Researcher: The target is rRNA biogenesis protein rrp5 from Bacillota, possibly a single domain of it: MKATLQVARDLRKLADSIEALAKEQQVDGAEVVTKNKKPSFKEVRGALAALSQSGKQKEVKELITGFGAKKLSDIPEDKYAEILEKAGEI

The starting nanobody, numbered sequentially along its chain, is: DVQLVESGGGLVQPGGSLRLSCAASGDISVILRMGWYRQAPGKQRELVATIGYTGKARYADSVKGRFTISRDNAKNTVYLQMNSLRPEDTAVYYCNALVLTLSMPLNDYWGQGTLVTVSS

Backbone model:
Amino acid sequence: MKATLQVARDLRKLADSIEALAKEQQVDGAEVVTKNKKPSFKEVRGALAALSQSGKQKEVKELITGFGAKKLSDIPEDKYAEILEKAGEI
Amino acid sequence: DVQLVESGGGLVQPGGSLRLSCAASGDISVILRMGWYRQAPGKQRELVATIGYTGKARYADSVKGRFTISRDNAKNTVYLQMNSLRPEDTAVYYCNALVLTLSMPLNDYWGQGTLVTVSS
């Protein structure tokens, strides 16, 4: 009985700590982006093609293989925003 | 052609706040990265903050905790919220964007700058 209550208290403490960490991330360095648009295949293909043509073909290949794929068409659309995020870092 | 237009600069007292905006227009397909740089008189231009497509932000150490960058991809606009301003924040602030145009060249573009003066 007492050990069960202590586990409940520890779970609440853990939940509070997770909540505090989430608030810290939201305040410091938190994403402040008001975007609801998903990128199209054309936009992502265009960005990667432009990087390849500018001499970044290796970096583009490494980006695509980092998603476990051989080509962009193998990558699900819900990853396209992350692809553009990483492309902007090349 | 792509144009970046900054706004929101001005004179403010130490401890005050300003919000800078920068709108991109022209033959834009996608903007991969946006950012703010600043140049004080007699100094080199320095990075203040950048923000990627998904909103991943990076800040210069001198502004962390005081400045917040954000972007609105629907409006092709980047913002810099500047809080707890200090005299050493006085500079011309420049908007920068890495843009894929409709003709497909990927280039960095720069705005004309907006002056921020922090003084009593």

Modeller: Every structure and every rise or fall in binding here is a computed prediction, unconfirmed by measurement.

Researcher: The first round changes the nanobody's valine 30 to tyrosine, arginine 33 to lysine and methionine 104 to phenylalanine. What happens?

Modeller: The variant is a far poorer predicted binder, so the starting design remains the incumbent. In CDR1, Val30 only grazes the target's Leu84, whereas Tyr30 lies against Leu84 and Pro39. Lys33 keeps the hydrogen bond to the target's Gly88 backbone. In CDR3, Phe104 meets the target's Lys42 instead of Gly46, and the binder's Leu100 also leaves Gly46. No single substitution can be blamed.

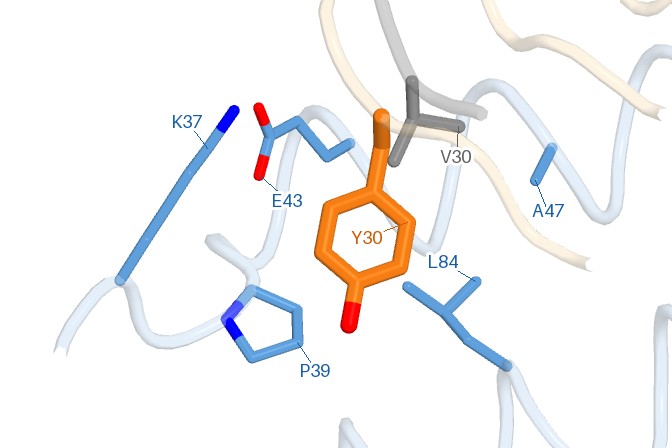
Valine 30 to tyrosine, with the old side chain gray, the new one orange and the target's Lys37, Pro39, Glu43, Ala47 and Leu84 blue. Throughout, dashed lines are the polar contacts of just the one model drawn; only those that persist from model to model count as bonds in the text.

Researcher: What about proline 105 to glycine, in CDR3?

Modeller: That is expected to enhance affinity, and it becomes the incumbent. Neither residue holds a steady target contact, but neighboring Leu106 gains the target's Ala50, while the binder's Leu32 and Arg71 lose Leu84 and Val33, respectively. Replacing rigid proline may let the loop settle better against the helix.

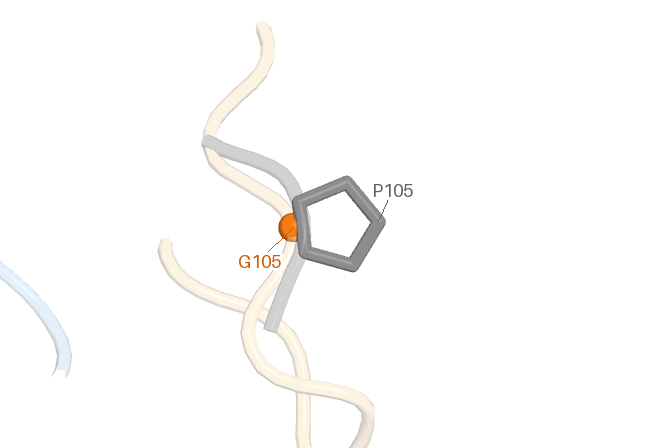
Proline 105 to glycine, with the old binder laid onto the new pose and no target residue near enough to draw.

Researcher: And lysine 56 to threonine, in CDR2?

Modeller: Predicted affinity is about the same, so the incumbent stays. Lys56 rests against the target's Glu85 and forms a salt bridge with Glu89. The shorter, neutral threonine gives up that bridge and hydrogen-bonds to Glu85, apparently an even trade.

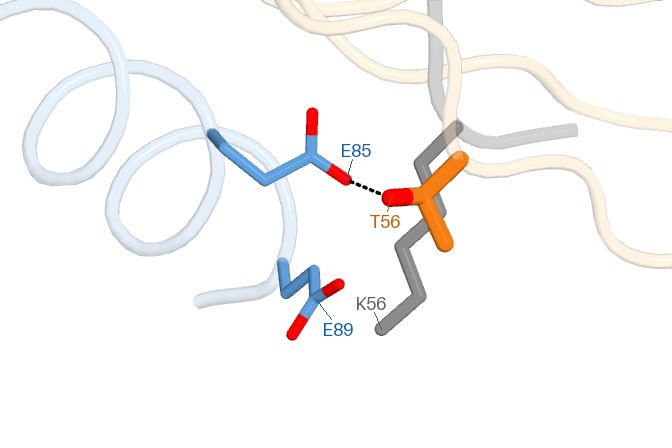
Lysine 56 to threonine, beside the target's Glu85 and Glu89.

Researcher: How does leucine 32 to histidine fare?

Modeller: It is expected to reduce affinity sharply and is dropped. Leu32, in CDR1, sits against the target's Ala47, Ala87 and Gly88. With histidine, the binder cannot be placed reliably, so its contacts are unknown. A polar ring plausibly fits badly on that small nonpolar patch.

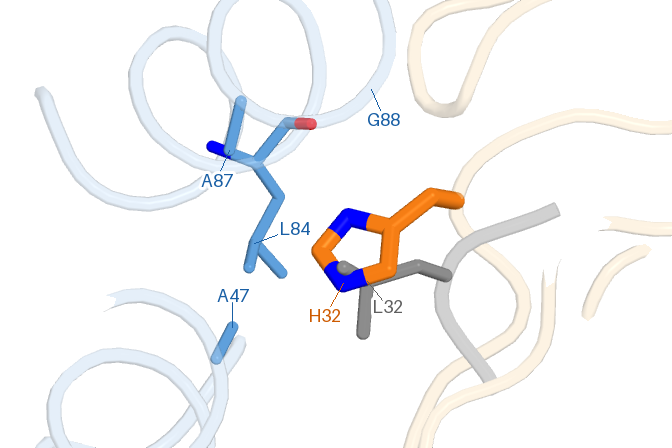
Leucine 32 to histidine, with the target's Ala47, Leu84, Ala87 and Gly88.

Researcher: Next is tyrosine 59 to histidine.

Modeller: Expected affinity hardly changes, and Tyr59 stays. Neither side chain at this CDR2 position makes lasting contact with the target, which probably explains the indifference.

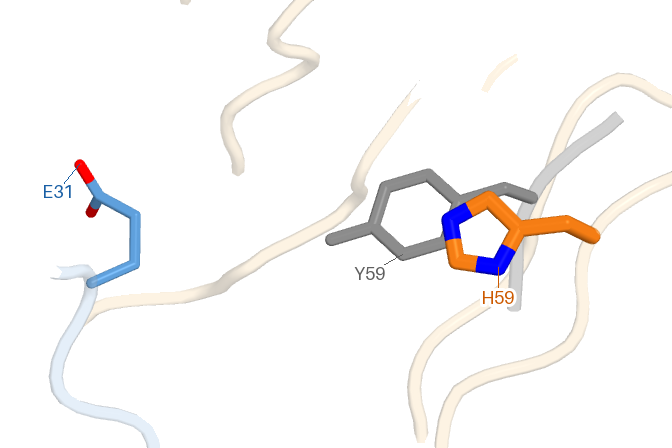
Tyrosine 59 to histidine, with the target's Glu31.

Researcher: What does tyrosine 53 to alanine do?

Modeller: It gives a poorer predicted binder and is not kept. Tyr53, in CDR2, covers the target's Pro39, Ala81 and Leu84. Of these, alanine reaches only Leu84, though the backbone hydrogen bond to Glu85 survives. The pose shifts, and the binder's Lys56 loses its bridge to Glu89. A lone methyl group probably leaves too much of this surface uncovered.

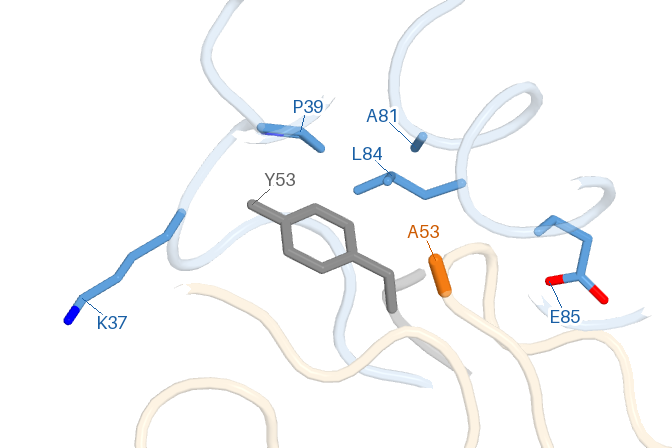
Tyrosine 53 to alanine, among the target's Lys37, Pro39, Ala81, Leu84 and Glu85.

Researcher: Now take serine 29 to aspartate, tyrosine 59 to arginine and leucine 106 to glycine together.

Modeller: This is a much poorer predicted binder, so the incumbent holds. Asp29 loses serine's faint touch on the target's Glu43, perhaps through charge repulsion, and Arg59 merely brushes Asp28 and Gly29. Leu106 lies against the target's Ala50 and Leu51, whereas glycine just skims Ala50 and Ser54. The binder's Leu32 also trades Ala47 for Leu84, Leu100 leaves Gly46, and Arg58 loses a salt bridge with Glu89. Removing leucine's hydrophobic side chain is a plausible cause, but it is not isolated.

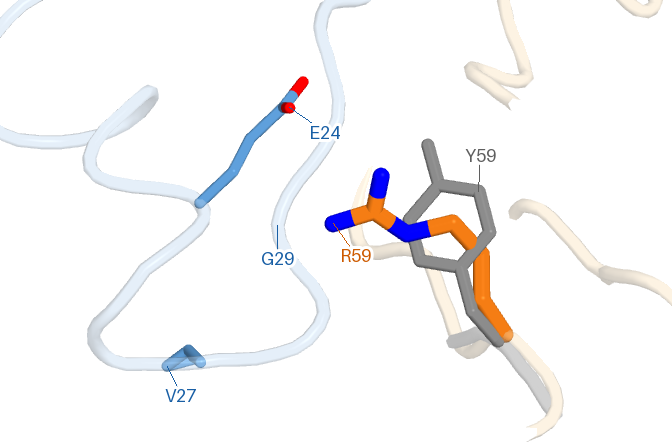
Tyrosine 59 to arginine near the target's Glu24, Val27 and Gly29, with the old binder laid onto the new pose.

Researcher: And leucine 32 to isoleucine?

Modeller: The two are comparable predicted binders, and leucine stays. Isoleucine leans on the target's Leu84 instead of Ala47, Ala87 and Gly88, while the binder's Leu100 picks up Glu43. Given the histidine result, aliphatic character seems to matter more here than exact shape.

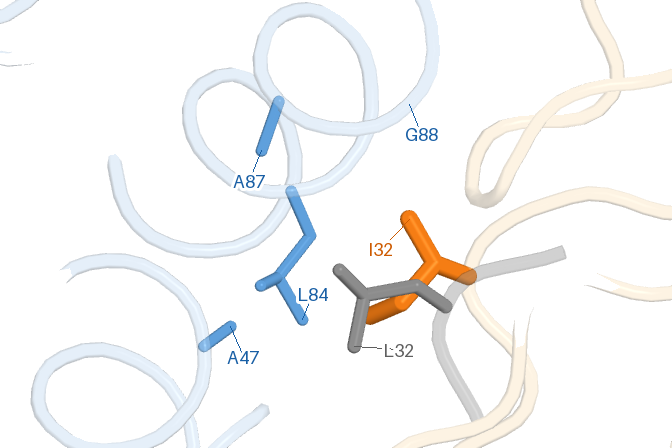
Leucine 32 to isoleucine, with the target's Ala47, Leu84, Ala87 and Gly88.

Researcher: What of lysine 56 to histidine?

Modeller: No real change in affinity is expected, so lysine remains. Histidine still rests on the target's Glu85 but lacks the bridge to Glu89. As with threonine, that bridge looks dispensable.

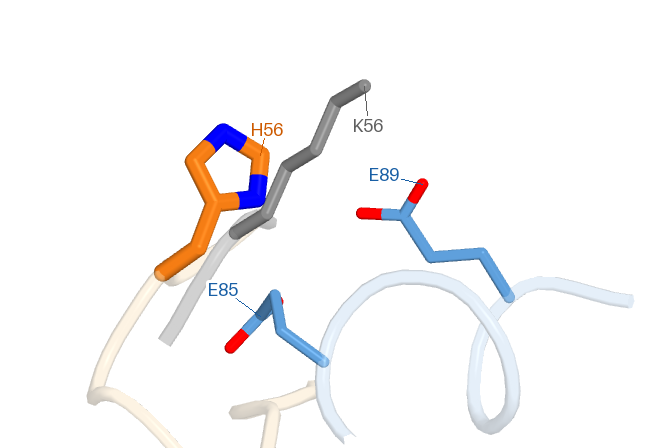
Lysine 56 to histidine, beside the target's Glu85 and Glu89.

Researcher: This round combines valine 30 to tyrosine, tyrosine 53 to valine and alanine 57 to threonine.

Modeller: The result is a better predicted binder, and all three enter the incumbent. In a shifted pose, Tyr30 goes well beyond valine's light touch on Leu84. It spreads across the target's Asn36, Lys37, Pro39, Glu43 and Leu84, hydrogen-bonding to Asn36 and the Lys37 backbone. Val53 gives up Pro39 but lies against Ala81, Leu84 and Glu85, with backbone hydrogen bonds to Asn36 and Glu85. Position 57 has no steady contact either way. The binder's Ser29 gains hydrogen bonds to Lys37 and Glu43, Leu32 swaps Ala47 for Leu84, and Leu100 leaves Gly46.

Researcher: Why might Tyr30 fare differently than in the first round?

Modeller: Tyrosines at 30 and 53 can each reach the target's Pro39, so they may compete for room that valine frees. That is an inference, since other substitutions differ too.

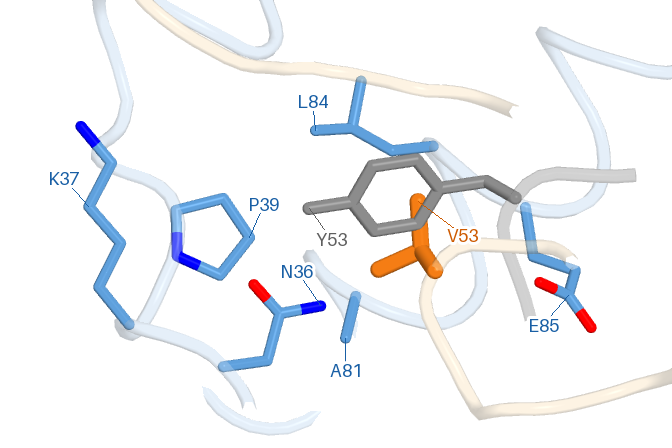
Tyrosine 53 to valine, among the target's Asn36, Lys37, Pro39, Ala81, Leu84 and Glu85.

Researcher: What about tyrosine 30 to valine, leucine 102 to arginine and methionine 104 to tyrosine?

Modeller: Together they are expected to reduce affinity, and none is kept. Val30 retains only the target's Glu43, losing tyrosine's hydrogen bonds. Position 102 makes no steady contact before or after, and Tyr104 adds Gly46 to methionine's contact with Lys42. The pose moves, costing the binder's Ser29 its bond to Lys37, Val53 its side-chain contact with Glu85, and Arg58 its bridge to Glu89. This supports a role for Tyr30 without isolating it.

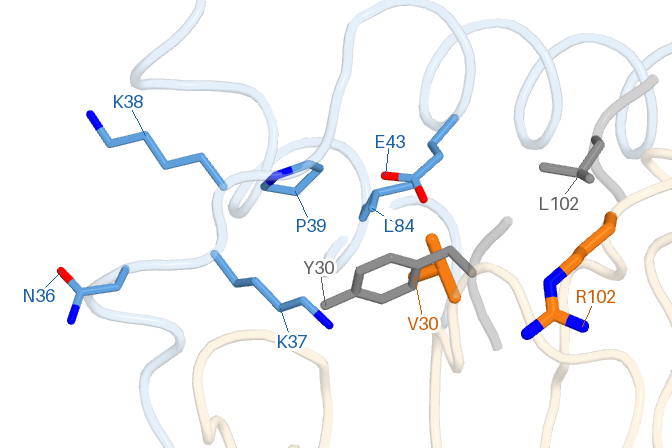
Tyrosine 30 to valine and leucine 102 to arginine, with the target's Asn36, Lys37, Lys38, Pro39, Glu43 and Leu84.

Researcher: Then tyrosine 59 to phenylalanine, methionine 104 to arginine and leucine 106 to glycine?

Modeller: A far poorer predicted binder results, leaving the incumbent in place. No dependable pose emerges, so I can only reason from the old contacts. Arginine would bring positive charge near the target's Lys42, and glycine again removes the side chain covering Ala50 and Leu51. Tyr59 has no steady contact to lose.

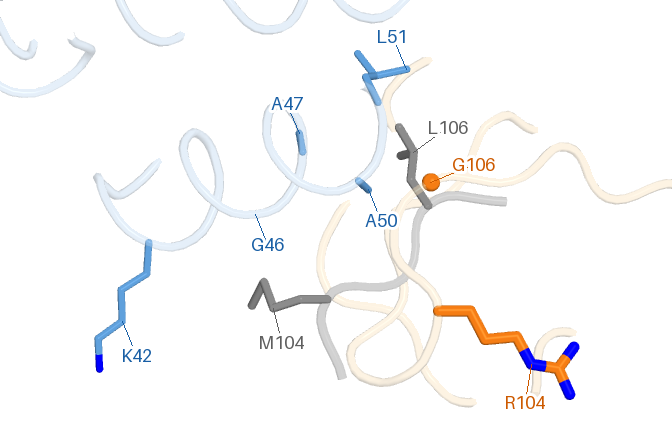
Leucine 106 to glycine and methionine 104 to arginine, with the target's Lys42, Gly46, Ala47, Ala50 and Leu51.

Researcher: How about arginine 33 to threonine, threonine 54 to lysine and tyrosine 59 to arginine?

Modeller: Expected affinity stays roughly level, so the incumbent is unchanged. Thr33 preserves the hydrogen bond to the target's Gly88 backbone. Lys54, in CDR2, loses threonine's side-chain hydrogen bond to Glu85 but keeps the backbone one, and adds Glu82 to its contacts with Ala81 and Glu85. Position 59 still has no steady partner. The binder's Gly55 gains a backbone bond to Glu85, Lys56 and Arg58 settle against Glu89, and Leu98 leaves Gly88. Gains and losses may cancel.

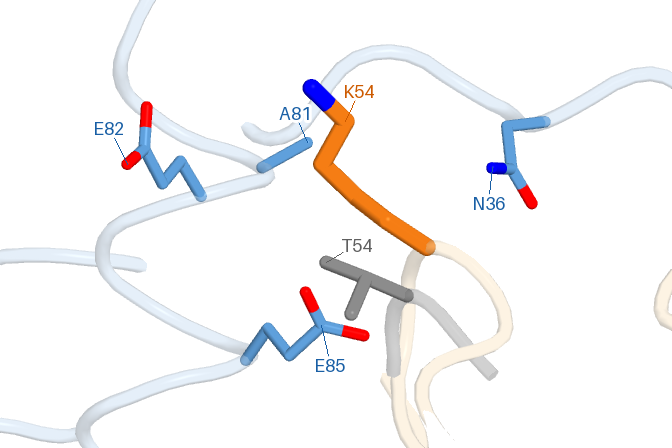
Threonine 54 to lysine, with the target's Asn36, Ala81, Glu82 and Glu85.

Researcher: And serine 29 to asparagine, leucine 32 to histidine and arginine 33 to threonine?

Modeller: That set is expected to reduce affinity greatly and is discarded. The binder's placement is too uncertain to show what becomes of Ser29's bonds to the target's Lys37 and Glu43, or Leu32's contacts with Leu84, Ala87 and Gly88. His32 is the leading suspect, since it has a similar effect alone, while Thr33 is tolerated in the previous round.

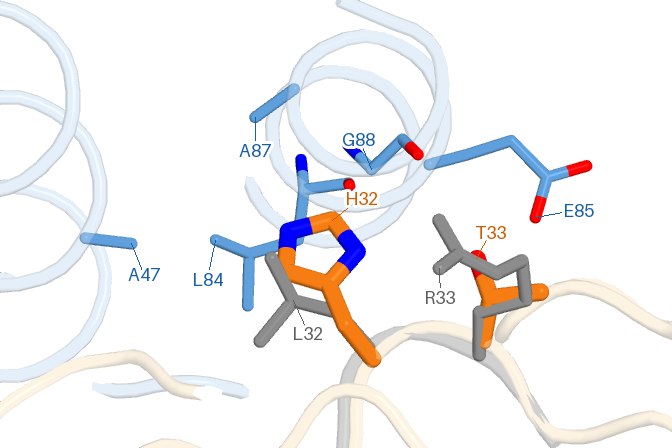
Leucine 32 to histidine and arginine 33 to threonine, laid onto the earlier design's pose by the target's Ala47, Leu84, Glu85, Ala87 and Gly88.

Researcher: What follows from tyrosine 30 to tryptophan, leucine 32 to tyrosine and methionine 104 to glutamine?

Modeller: The variant is a much poorer predicted binder and is set aside. It has no trustworthy pose. Tryptophan lacks Tyr30's hydroxyl, tyrosine may crowd Leu32's spot by the target's Ala87 and Gly88, and glutamine makes the residue facing Lys42 more polar. Their effects cannot be separated.

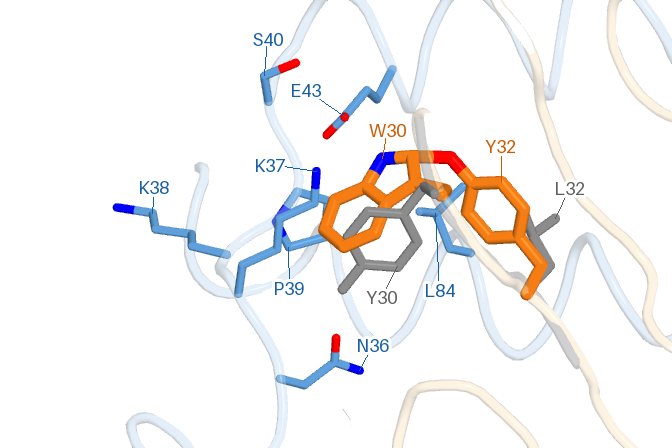
Tyrosine 30 to tryptophan and leucine 32 to tyrosine, laid onto the earlier design's pose by the target's Asn36 through Ser40, Glu43 and Leu84.

Researcher: And leucine 98 to arginine, in CDR3?

Modeller: Predicted binding is essentially unchanged, so leucine stays. Both touch the target's Gly88, and arginine adds a hydrogen bond to its backbone. The binder's framework residues Arg71 and Asp72 gain contact with the target's Val33, but Arg58 loses its bridge to Glu89, perhaps offsetting the additions.

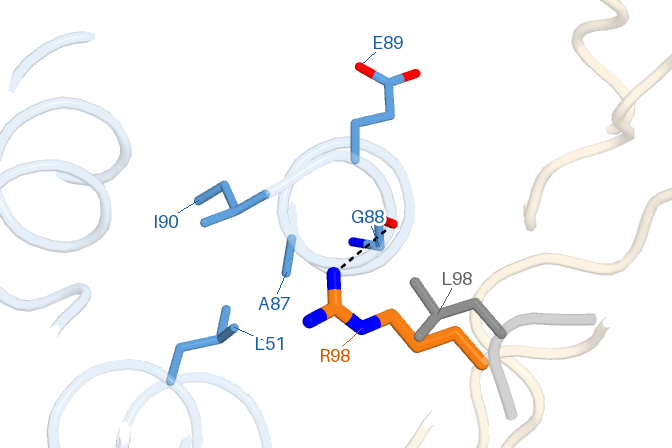
Leucine 98 to arginine, with the target's Leu51, Ala87, Gly88, Glu89 and Ile90.

Researcher: Which design is best overall?

Modeller: The incumbent carrying Tyr30, Val53, Thr57 and Gly105. It is a far better predicted binder than the start, with a confidently modelled interface: DVQLVESGGGLVQPGGSLRLSCAASGDISYILRMGWYRQAPGKQRELVATIGVTGKTRYADSVKGRFTISRDNAKNTVYLQMNSLRPEDTAVYYCNALVLTLSMGLNDYWGQGTLVTVSS

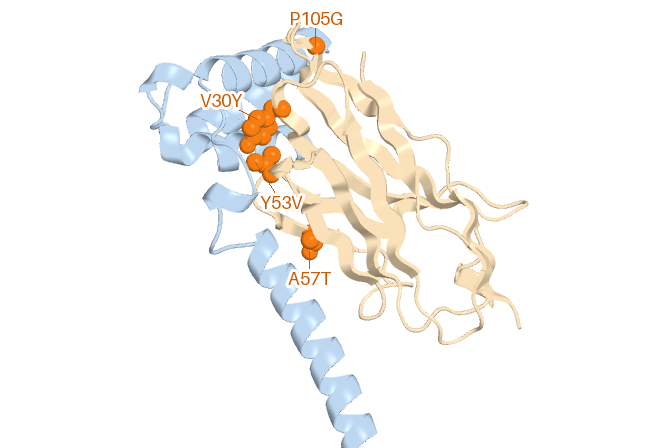
The whole final complex, with the target pale blue, the binder pale orange and side chains that differ from the start as orange spheres.

Researcher: What does this target want from a binder?

Modeller: The predictions favor nonpolar cover on its helices and hydrogen bonds to its loop at Asn36 and Lys37. The binder's Ser29 and Tyr30 engage that loop, with tyrosine favored in the company of Val53, which covers the target's Ala81 and Leu84. Position 32 suits leucine or isoleucine near Leu84. In CDR3, the predictions favor flexible Gly105, alongside Leu106 on the target's Ala50 and Leu51, Leu100 on Glu43 and Ala47, and Met104 on Lys42. The CDR2 backbone bonds to the target's Glu85, while binder positions 33, 54, 56, 59 and 98 tolerate some variation.

The predictions disfavor histidine at 32 and, at least alongside Val30, alanine at 53. Tyrosine at 32, glycine at 106 and replacements for Met104 also warrant caution, though they appear only in combinations.